Designing a minibinder against a bacterial aldo/keto reductase

The target is a bacterial protein of the aldo/keto reductase family, and the sequence used may represent just one domain of it.

Target sequence: MLLAEKLNFLQINYALNDRQAERRILPLARGCSVAVLINRPFGGGSLLRNFLRQPLPAWASEYDCTSWPQLLLKFCLSHPAVTCVIPGAGNPRHMLDNLQAGRGREADQSFRKRMVDLL

The binder is a 90-residue miniprotein, and its starting form has no reliably modelled position on the target.

Starting binder sequence: DEEARAARKVAEFIISHFRSYIEKLEKLGDPEKAREIERLLSALERHVERGEVSAEVLAEELQKLALVYFELRKKHGPELFGNRPAFVAV

Predicted starting complex, target first:
Amino acid sequence: MLLAEKLNFLQINYALNDRQAERRILPLARGCSVAVLINRPFGGGSLLRNFLRQPLPAWASEYDCTSWPQLLLKFCLSHPAVTCVIPGAGNPRHMLDNLQAGRGREADQSFRKRMVDLL
Amino acid sequence: DEEARAARKVAEFIISHFRSYIEKLEKLGDPEKAREIERLLSALERHVERGEVSAEVLAEELQKLALVYFELRKKHGPELFGNRPAFVAV
Repeated sequence: MLLAEKLNFLQINYALNDRQAERRILPLARGCSVAVLINRPFGGGSLLRNFLRQPLPAWASEYDCTSWPQLLLKFCLSHPAVTCVIPGAGNPRHMLDNLQAGRGREADQSFRKRMVDLL
Repeated sequence: DEEARAARKVAEFIISHFRSYIEKLEKLGDPEKAREIERLLSALERHVERGEVSAEVLAEELQKLALVYFELRKKHGPELFGNRPAFVAV
């Protein structure tokens, strides 16, 4: 992976319901100063579809989030090893909504715990 | 036309965000990275001026900028970004 790119980056799957990367890959990438690009932040779509059946948590506004995609993207961004997230938006309106996840109040440990508790 | 307006806003956000690093990089003694950012932003600006901003163009340019962002974070970290994370979505 690292040698093939010479750009020193790693693309890996990471989502609220697929956090295997937290075990070894994310800490290793951070320690080796490797860029991390997150794929499939919505769990291939199924994670997002399940949450969309529910109203946003009342606390979402405390972190300046107005949509489930924003909450899920902010979760991925909250891991210190992550450089950016690539959700694969199909249109500019979704891209604009997604960009808001990186704005407003920064995620903290309380945010991460609340997100995990939603599972 | 709502989609076109959203695409232009995304492009303008990207341009504004990354343009703020150019002067800082020159002051930090890395004019080569400043020129690299300027080239990428100029390409995106031309798309905006021609009305040619699509989801595909945004995705391609954001990927290039994400890699530049990582190099900047690695090389200049706190001096350039402080502790703010950057977010790039496509």

The site spans helices, strands and loops, mainly between target residues L73 and R103, with additions from residues 7 to 9 and 33 to 37. Each variant is made from, and compared with, the best design so far, called the incumbent. All structures and effects on binding are computed rather than measured, and they may be mistaken.

1. The edits V10I and F70W, in binder helices 1 and 3, give a predicted loss. Both enlarge a side chain that is already hydrophobic. Neither the start nor the variant has a dependable pose, so contacts cannot explain the result. The starting design remains the incumbent.

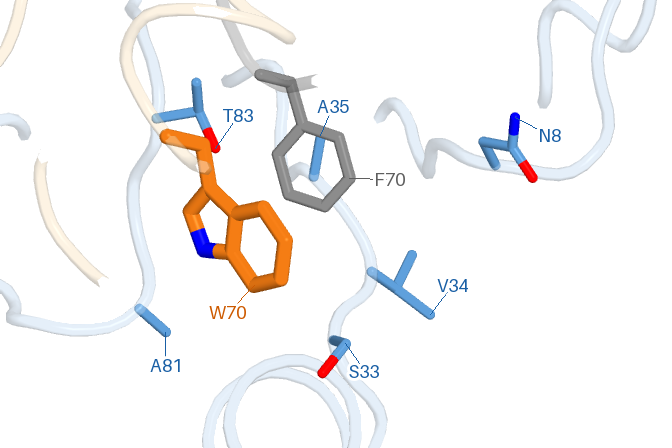
Binder edit F70W near target S33, V34, A35 and T83, with the old side chain gray, the new one orange and target residues blue, as in all close-ups. Dashes in these pictures mark polar contacts in a single prediction; a bond that most other predictions lack is treated as absent in the text.

2. With V10F alone, predicted affinity falls. An aromatic ring replaces a small branched side chain in helix 1, and the binder's placement stays uncertain. The extra bulk may be unwelcome, though no reliable contact shows why. The binder keeps V10.

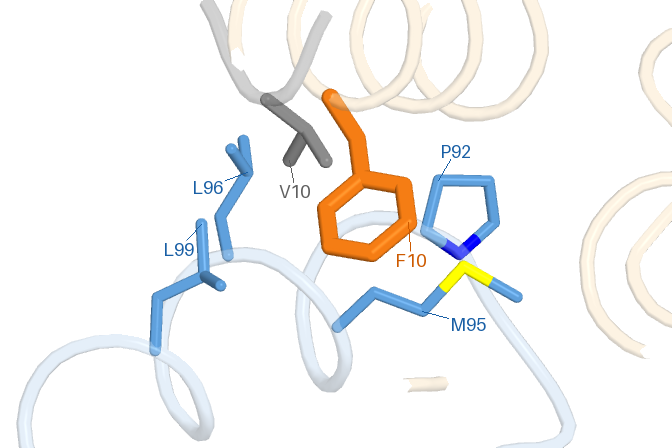
Binder edit V10F with target P92, M95, L96 and L99.

3. The helix 1 pair A6W and K9Q leaves predicted affinity about the same. A credible pose does appear, with binder W6 resting on target P92, R93 and L96, and binder Q9 on target L96. A broad ring plausibly suits this partly nonpolar surface, but the variant does not displace the starting design.

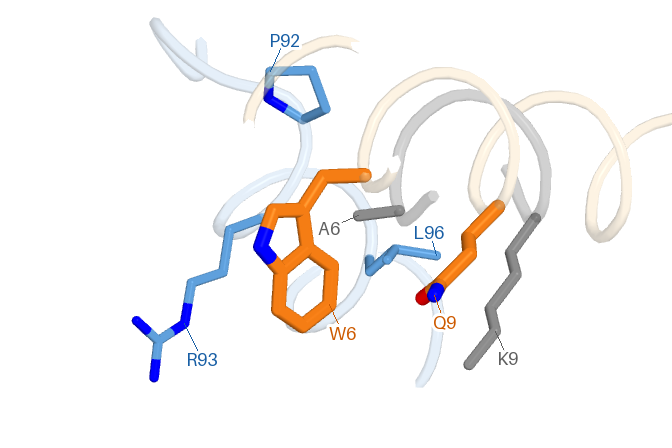
Binder edits A6W and K9Q with target P92, R93 and L96.

4. E3I has no appreciable predicted effect. Exchanging an acid for a hydrophobic side chain near the beginning of helix 1 leaves the pose unresolved, with no contacts to interpret. The edit is dropped.

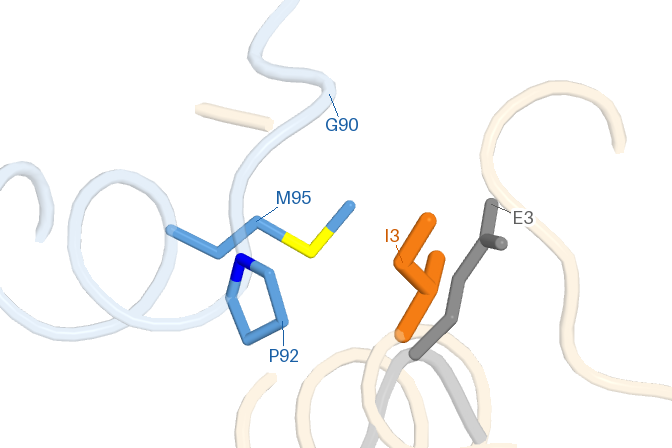
Binder edit E3I with target G90, P92 and M95, the old binder overlaid on the new pose.

5. R73Y, in helix 3, and R84K, in the binder's tail loop, bring a predicted gain. The complex now has a well-defined pose. Binder Y73 lies against target A35 and T83, while binder K84 hydrogen-bonds to the backbone of target L77 and rests on target P80. A flat ring can cover small side chains, and a lysine amine is a natural partner for a backbone carbonyl, so either edit could be responsible. Both enter the new incumbent.

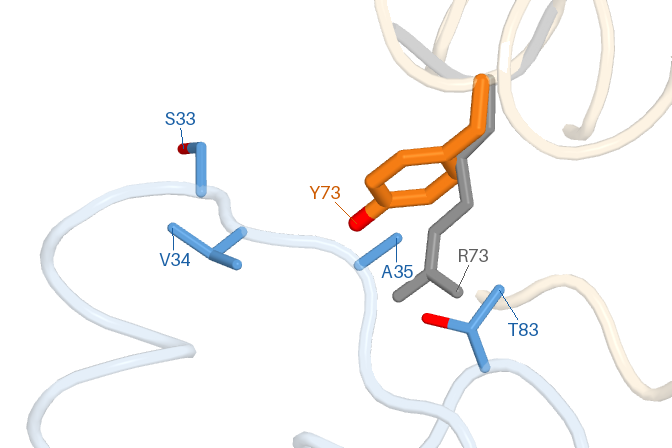
Binder edit R73Y with target S33, V34, A35 and T83, the old binder overlaid on the new pose.

6. The variant with A6W and A7W is expected to be a weaker binder. In the incumbent, both helix 1 alanines touch target P92, and binder A6 also meets target R93. With the tryptophans, the pose becomes unreliable. Since W6 is accommodated in variant 3, crowding at position 7 or between the neighboring rings is a reasonable suspicion. Neither edit is kept.

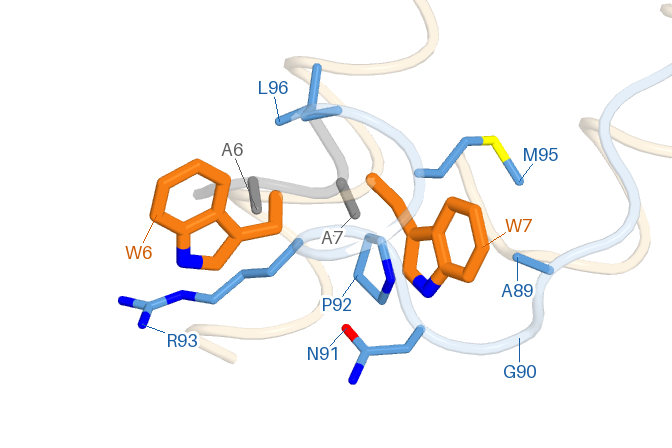
Binder edits A6W and A7W with target residues including P92, R93, M95 and L96.

7. For A6I with K84L, the predicted effect is negative. Binder A6 had touched target P92 and R93, and binder K84 had bonded to the target's L77 backbone, but the variant has no trustworthy pose. Leucine cannot make that side-chain hydrogen bond, and isoleucine's branching is less comfortable in a helix than alanine. Either could matter, and the incumbent stands.

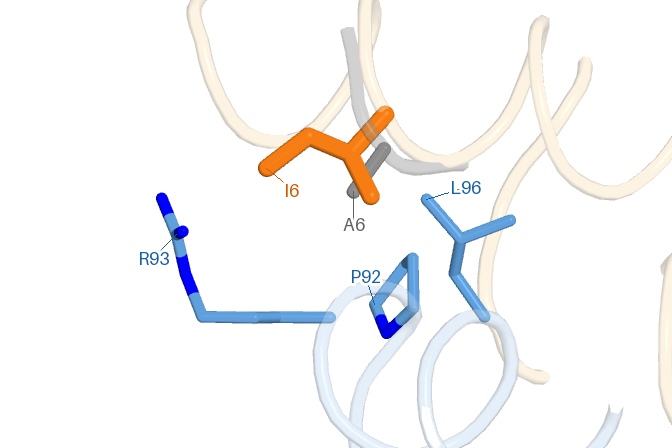
Binder edit A6I with target P92, R93 and L96.

8. A66M produces a large predicted gain. The alanine in helix 3 makes no lasting contact, whereas the methionine reaches target C84 on a strand. Its long, flexible, nonpolar side chain probably fills space that alanine leaves empty. Elsewhere, binder E2 gains a salt bridge with target R93. This variant becomes the incumbent.

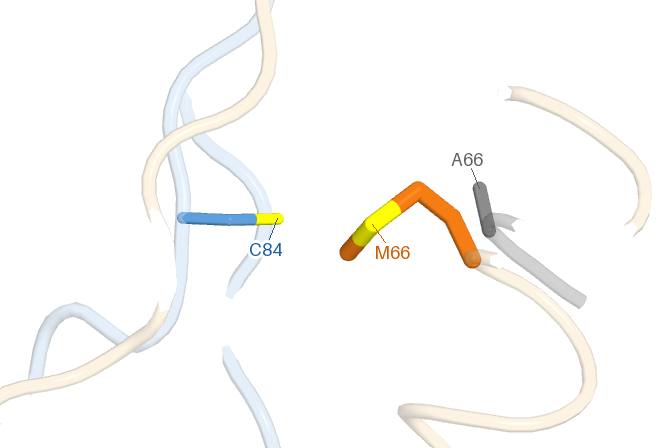
Binder edit A66M with target C84.

9. Predicted affinity falls with K9F in helix 1 and V88Y in the tail. Binder position 9 touches target L96 before and after. Binder V88 only grazes target V85 and P87, while Y88 forms a backbone hydrogen bond with target V85. However, binder V90 loses its backbone bond to target A89, and binder Y73 slides from target T83 toward S33 and V34. The rearrangement may cost more than the new bond returns. Both edits are discarded.

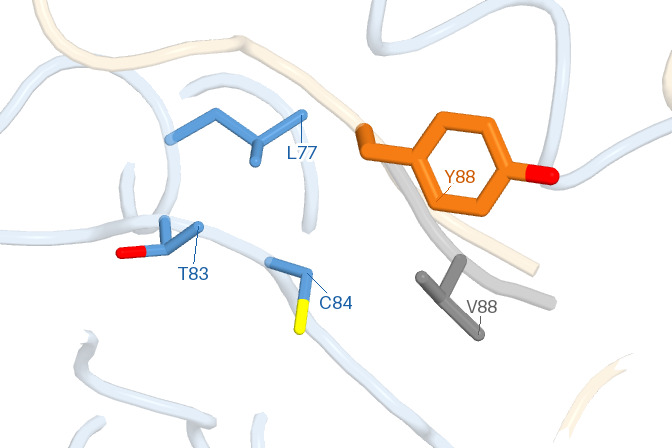
Binder edit V88Y with target L77, T83 and C84, the old binder overlaid on the new pose.

10. The tail edit F87L results in a predicted loss. The phenylalanine brushes target L77 and V85, and the leucine does the same while also brushing target C84. Such faint contacts do not explain the difference, although the larger ring might help hold the tail in shape. F87 stays.

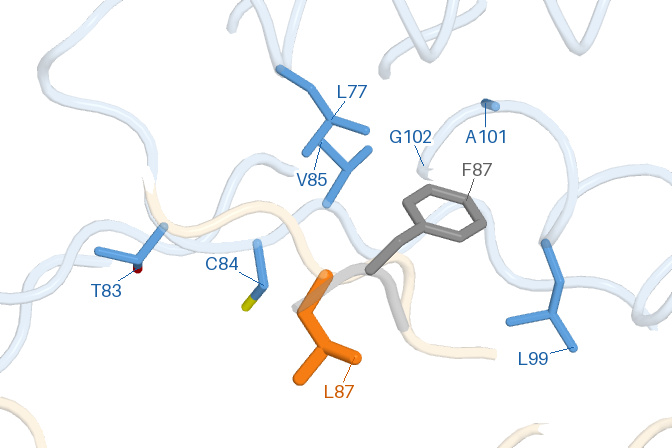
Binder edit F87L with target residues including L77, C84, V85 and L99.

11. Combining E3A and Y69W causes a large predicted loss. Binder E3 lies against target P92, which alanine scarcely reaches. In helix 3, W69 retains the tyrosine's contact with target T83, but neighboring binder F70 loses target C84. The bulkier ring may disturb packing against the strand, though the shortened side chain at position 3 could also contribute. The incumbent is unchanged.

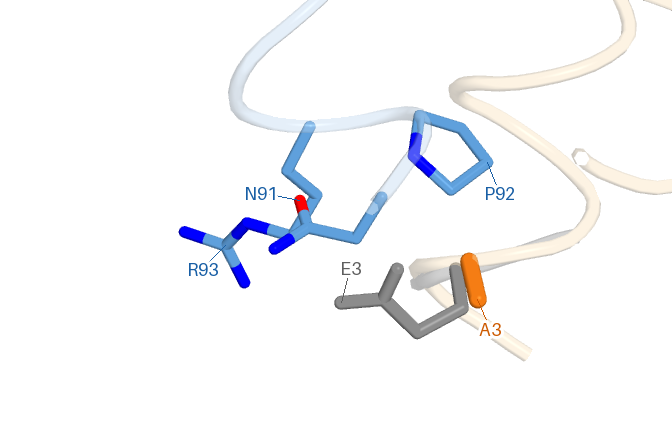
Binder edit E3A with target N91, P92 and R93.

12. A55R and L67R, both in helix 3, have a negative predicted effect. Binder A55 touches target P92, and the arginine extends this contact to target M95. Position 67 makes no persistent target contact in either form. Placing a charge against nonpolar residues may be costly, as may removing a leucine that could support the binder's fold. Neither edit is carried forward.

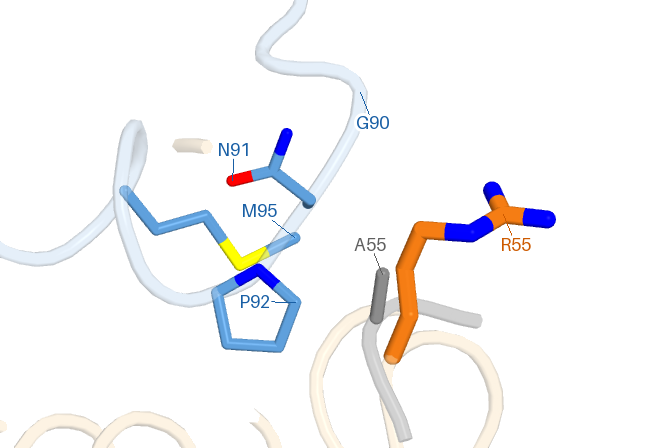
Binder edit A55R with target G90, N91, P92 and M95.

13. With E3W and A7R in helix 1, predicted affinity falls sharply. Binder W3 spreads beyond target P92 to G90, N91 and M95, while R7 gives up the alanine's contact with P92 and only skims M95. Binder E2, A6 and Y73 find new partners, but binder A6 loses target R93, binder V10 loses target L96 and binder A55 loses target P92. The larger side chains seem to unseat the helix, and the variant is set aside.

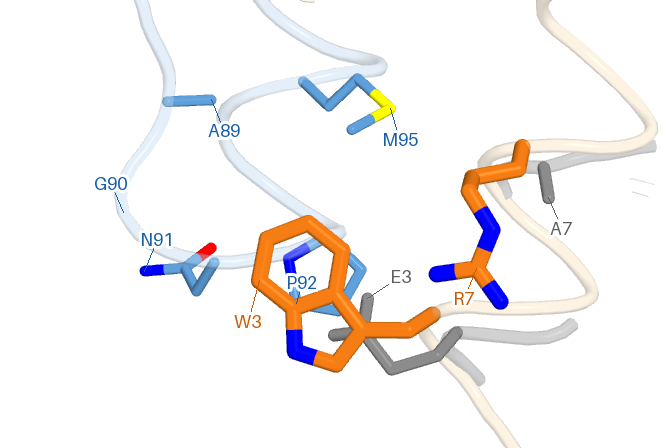
Binder edits E3W and A7R with target G90, N91, P92 and M95, the old binder overlaid on the new pose.

14. L58M with F87I is expected to make a much weaker binder. Binder L58, in helix 3, rests on target M95, but the methionine holds no stable contact, and nearby binder A55 loses target P92. In the tail, I87 replaces the phenylalanine's glancing contacts with backbone hydrogen bonds to target T83 and V85. These apparently cannot offset the lost packing or the missing ring. The binder retains L58 and F87.

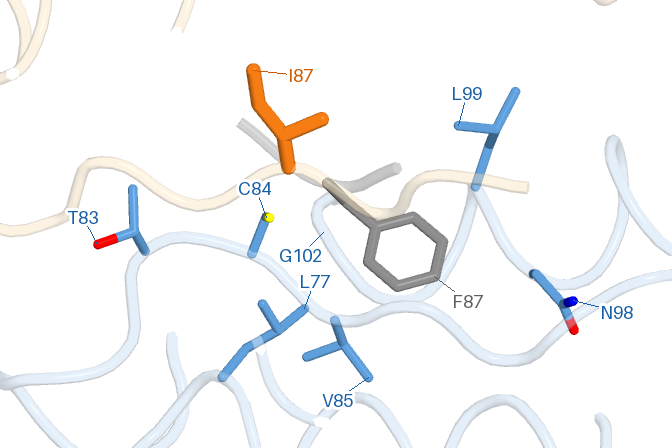
Binder edit F87I with target residues including T83, C84, V85 and L99.

15. Predicted affinity rises with A6F and V90F. Binder F6 keeps the alanine's contacts with target P92 and R93 and adds L96. At the tail's end, F90 preserves the backbone hydrogen bonds to target G88 and A89 and adds packing against M95 and L99. Binder V10 trades target L99 for P92, and binder V88 settles against target L73 and L77. Both rings plausibly bury nonpolar surface without sacrificing their positions' earlier contacts, though their shares cannot be separated. The pair passes into the new incumbent.

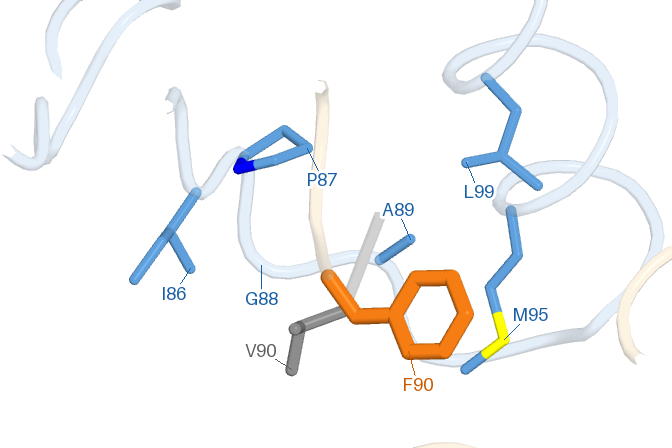
Binder edit V90F with target residues including G88, A89, M95 and L99.

16. A large predicted loss follows H17L and F70Y. In the incumbent, binder H17 in helix 1 hardly reaches target R103, whereas binder F70 nestles among target F9, A35, L37 and C84. The variant has no dependable pose. Burying a tyrosine hydroxyl in that nonpolar patch is a plausible cause, but H17L is not ruled out. Both are rejected.

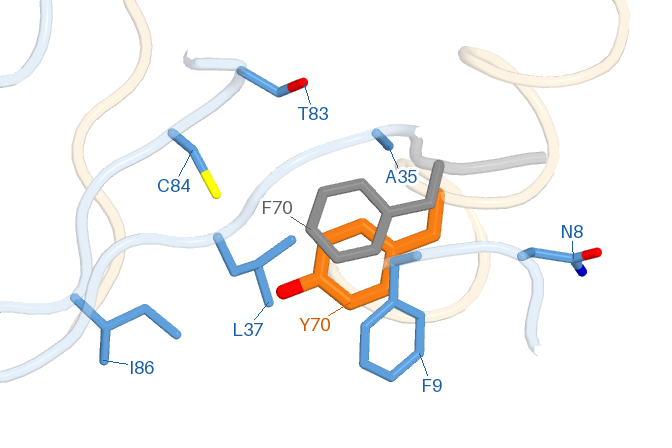
Binder edit F70Y with target residues including F9, A35, L37 and C84.

17. F87L, now made on the incumbent carrying F6 and F90, has a strongly negative predicted effect. Binder F87 rests on target L99 and bonds through its backbone to target V85. Leucine keeps that bond and adds one to target T83, but its side chain meets target C84 instead. Binder V88 moves from target L73 and L77 to L99, and binder A55 loses target P92. The ring appears to keep the tail properly aligned, and it is retained.

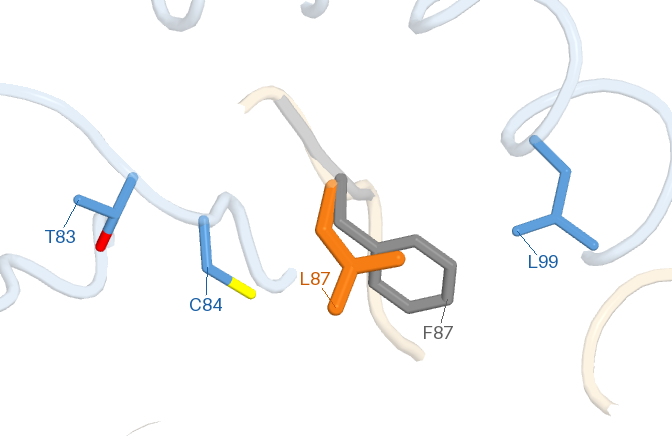
Binder edit F87L with target T83, C84 and L99.

18. E3D leaves predicted affinity essentially unchanged. Aspartate keeps the negative charge but is shorter, and it only grazes target P92 where the glutamate lies against it. That contact therefore seems to contribute little. The incumbent keeps E3.

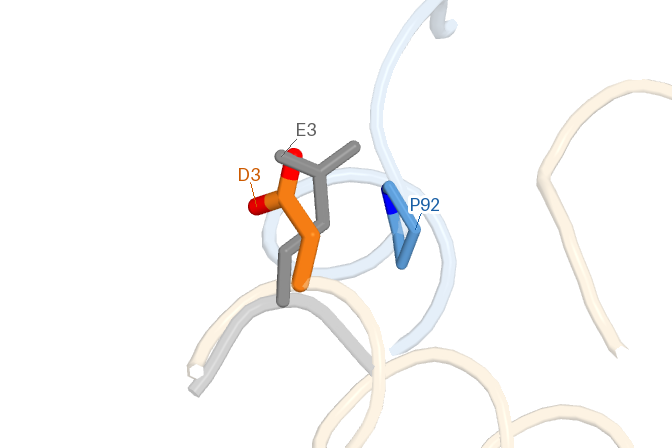
Binder edit E3D with target P92.

The best design overall is variant 15, which carries A6F, A66M, R73Y, R84K and V90F. It has a confidently modelled interface and is expected to be a much stronger binder than the start.

Final binder sequence: DEEARFARKVAEFIISHFRSYIEKLEKLGDPEKAREIERLLSALERHVERGEVSAEVLAEELQKLMLVYFELYKKHGPELFGNKPAFVAF

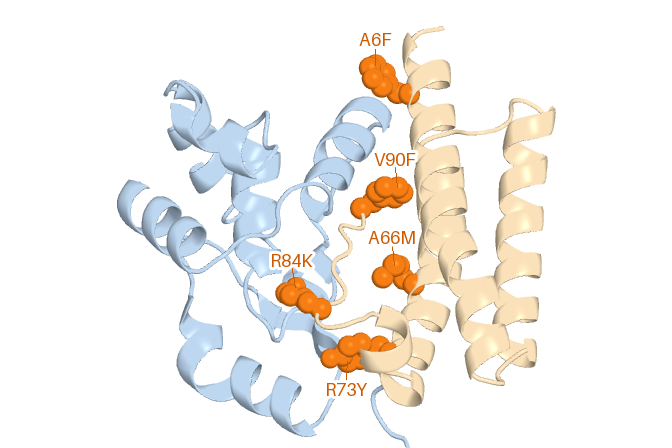
The whole final complex, with the target pale blue, the binder pale orange and side chains that differ from the start shown as orange spheres.

The predictions favor a binder that covers two largely nonpolar patches and runs its tail along the target's backbone. On the target helix bearing P92, M95, L96 and L99, they favor an aromatic ring at binder position 6, small alanines at 7 and 55, and moderate aliphatic side chains at V10 and L58, with binder F13 reaching target L99 and R103. Binder position 3 tolerates a shorter acid.

On the target's strands, the best-isolated gain is methionine at binder position 66, against target C84. Beside it, the favored arrangement has binder F70 in the nonpolar patch, Y69 hydrogen-bonded to the target's T83 backbone and Y73 over target A35 and T83. In the tail, binder K84 bonds to the backbone of target L77 and V82, while binder F87, A89 and F90 pair through their backbones with target V85, G88 and A89. The side chains of binder F87, V88 and F90 supply hydrophobic packing.

The predictions argue most directly against leucine at binder position 87 and, in the starting background, phenylalanine at 10. Evidence from paired edits also cautions against large side chains at 7, arginine at 55 or 67, and altered rings at 69 or 70. Added contacts or backbone bonds tend to accompany a predicted loss when they displace the packing around them.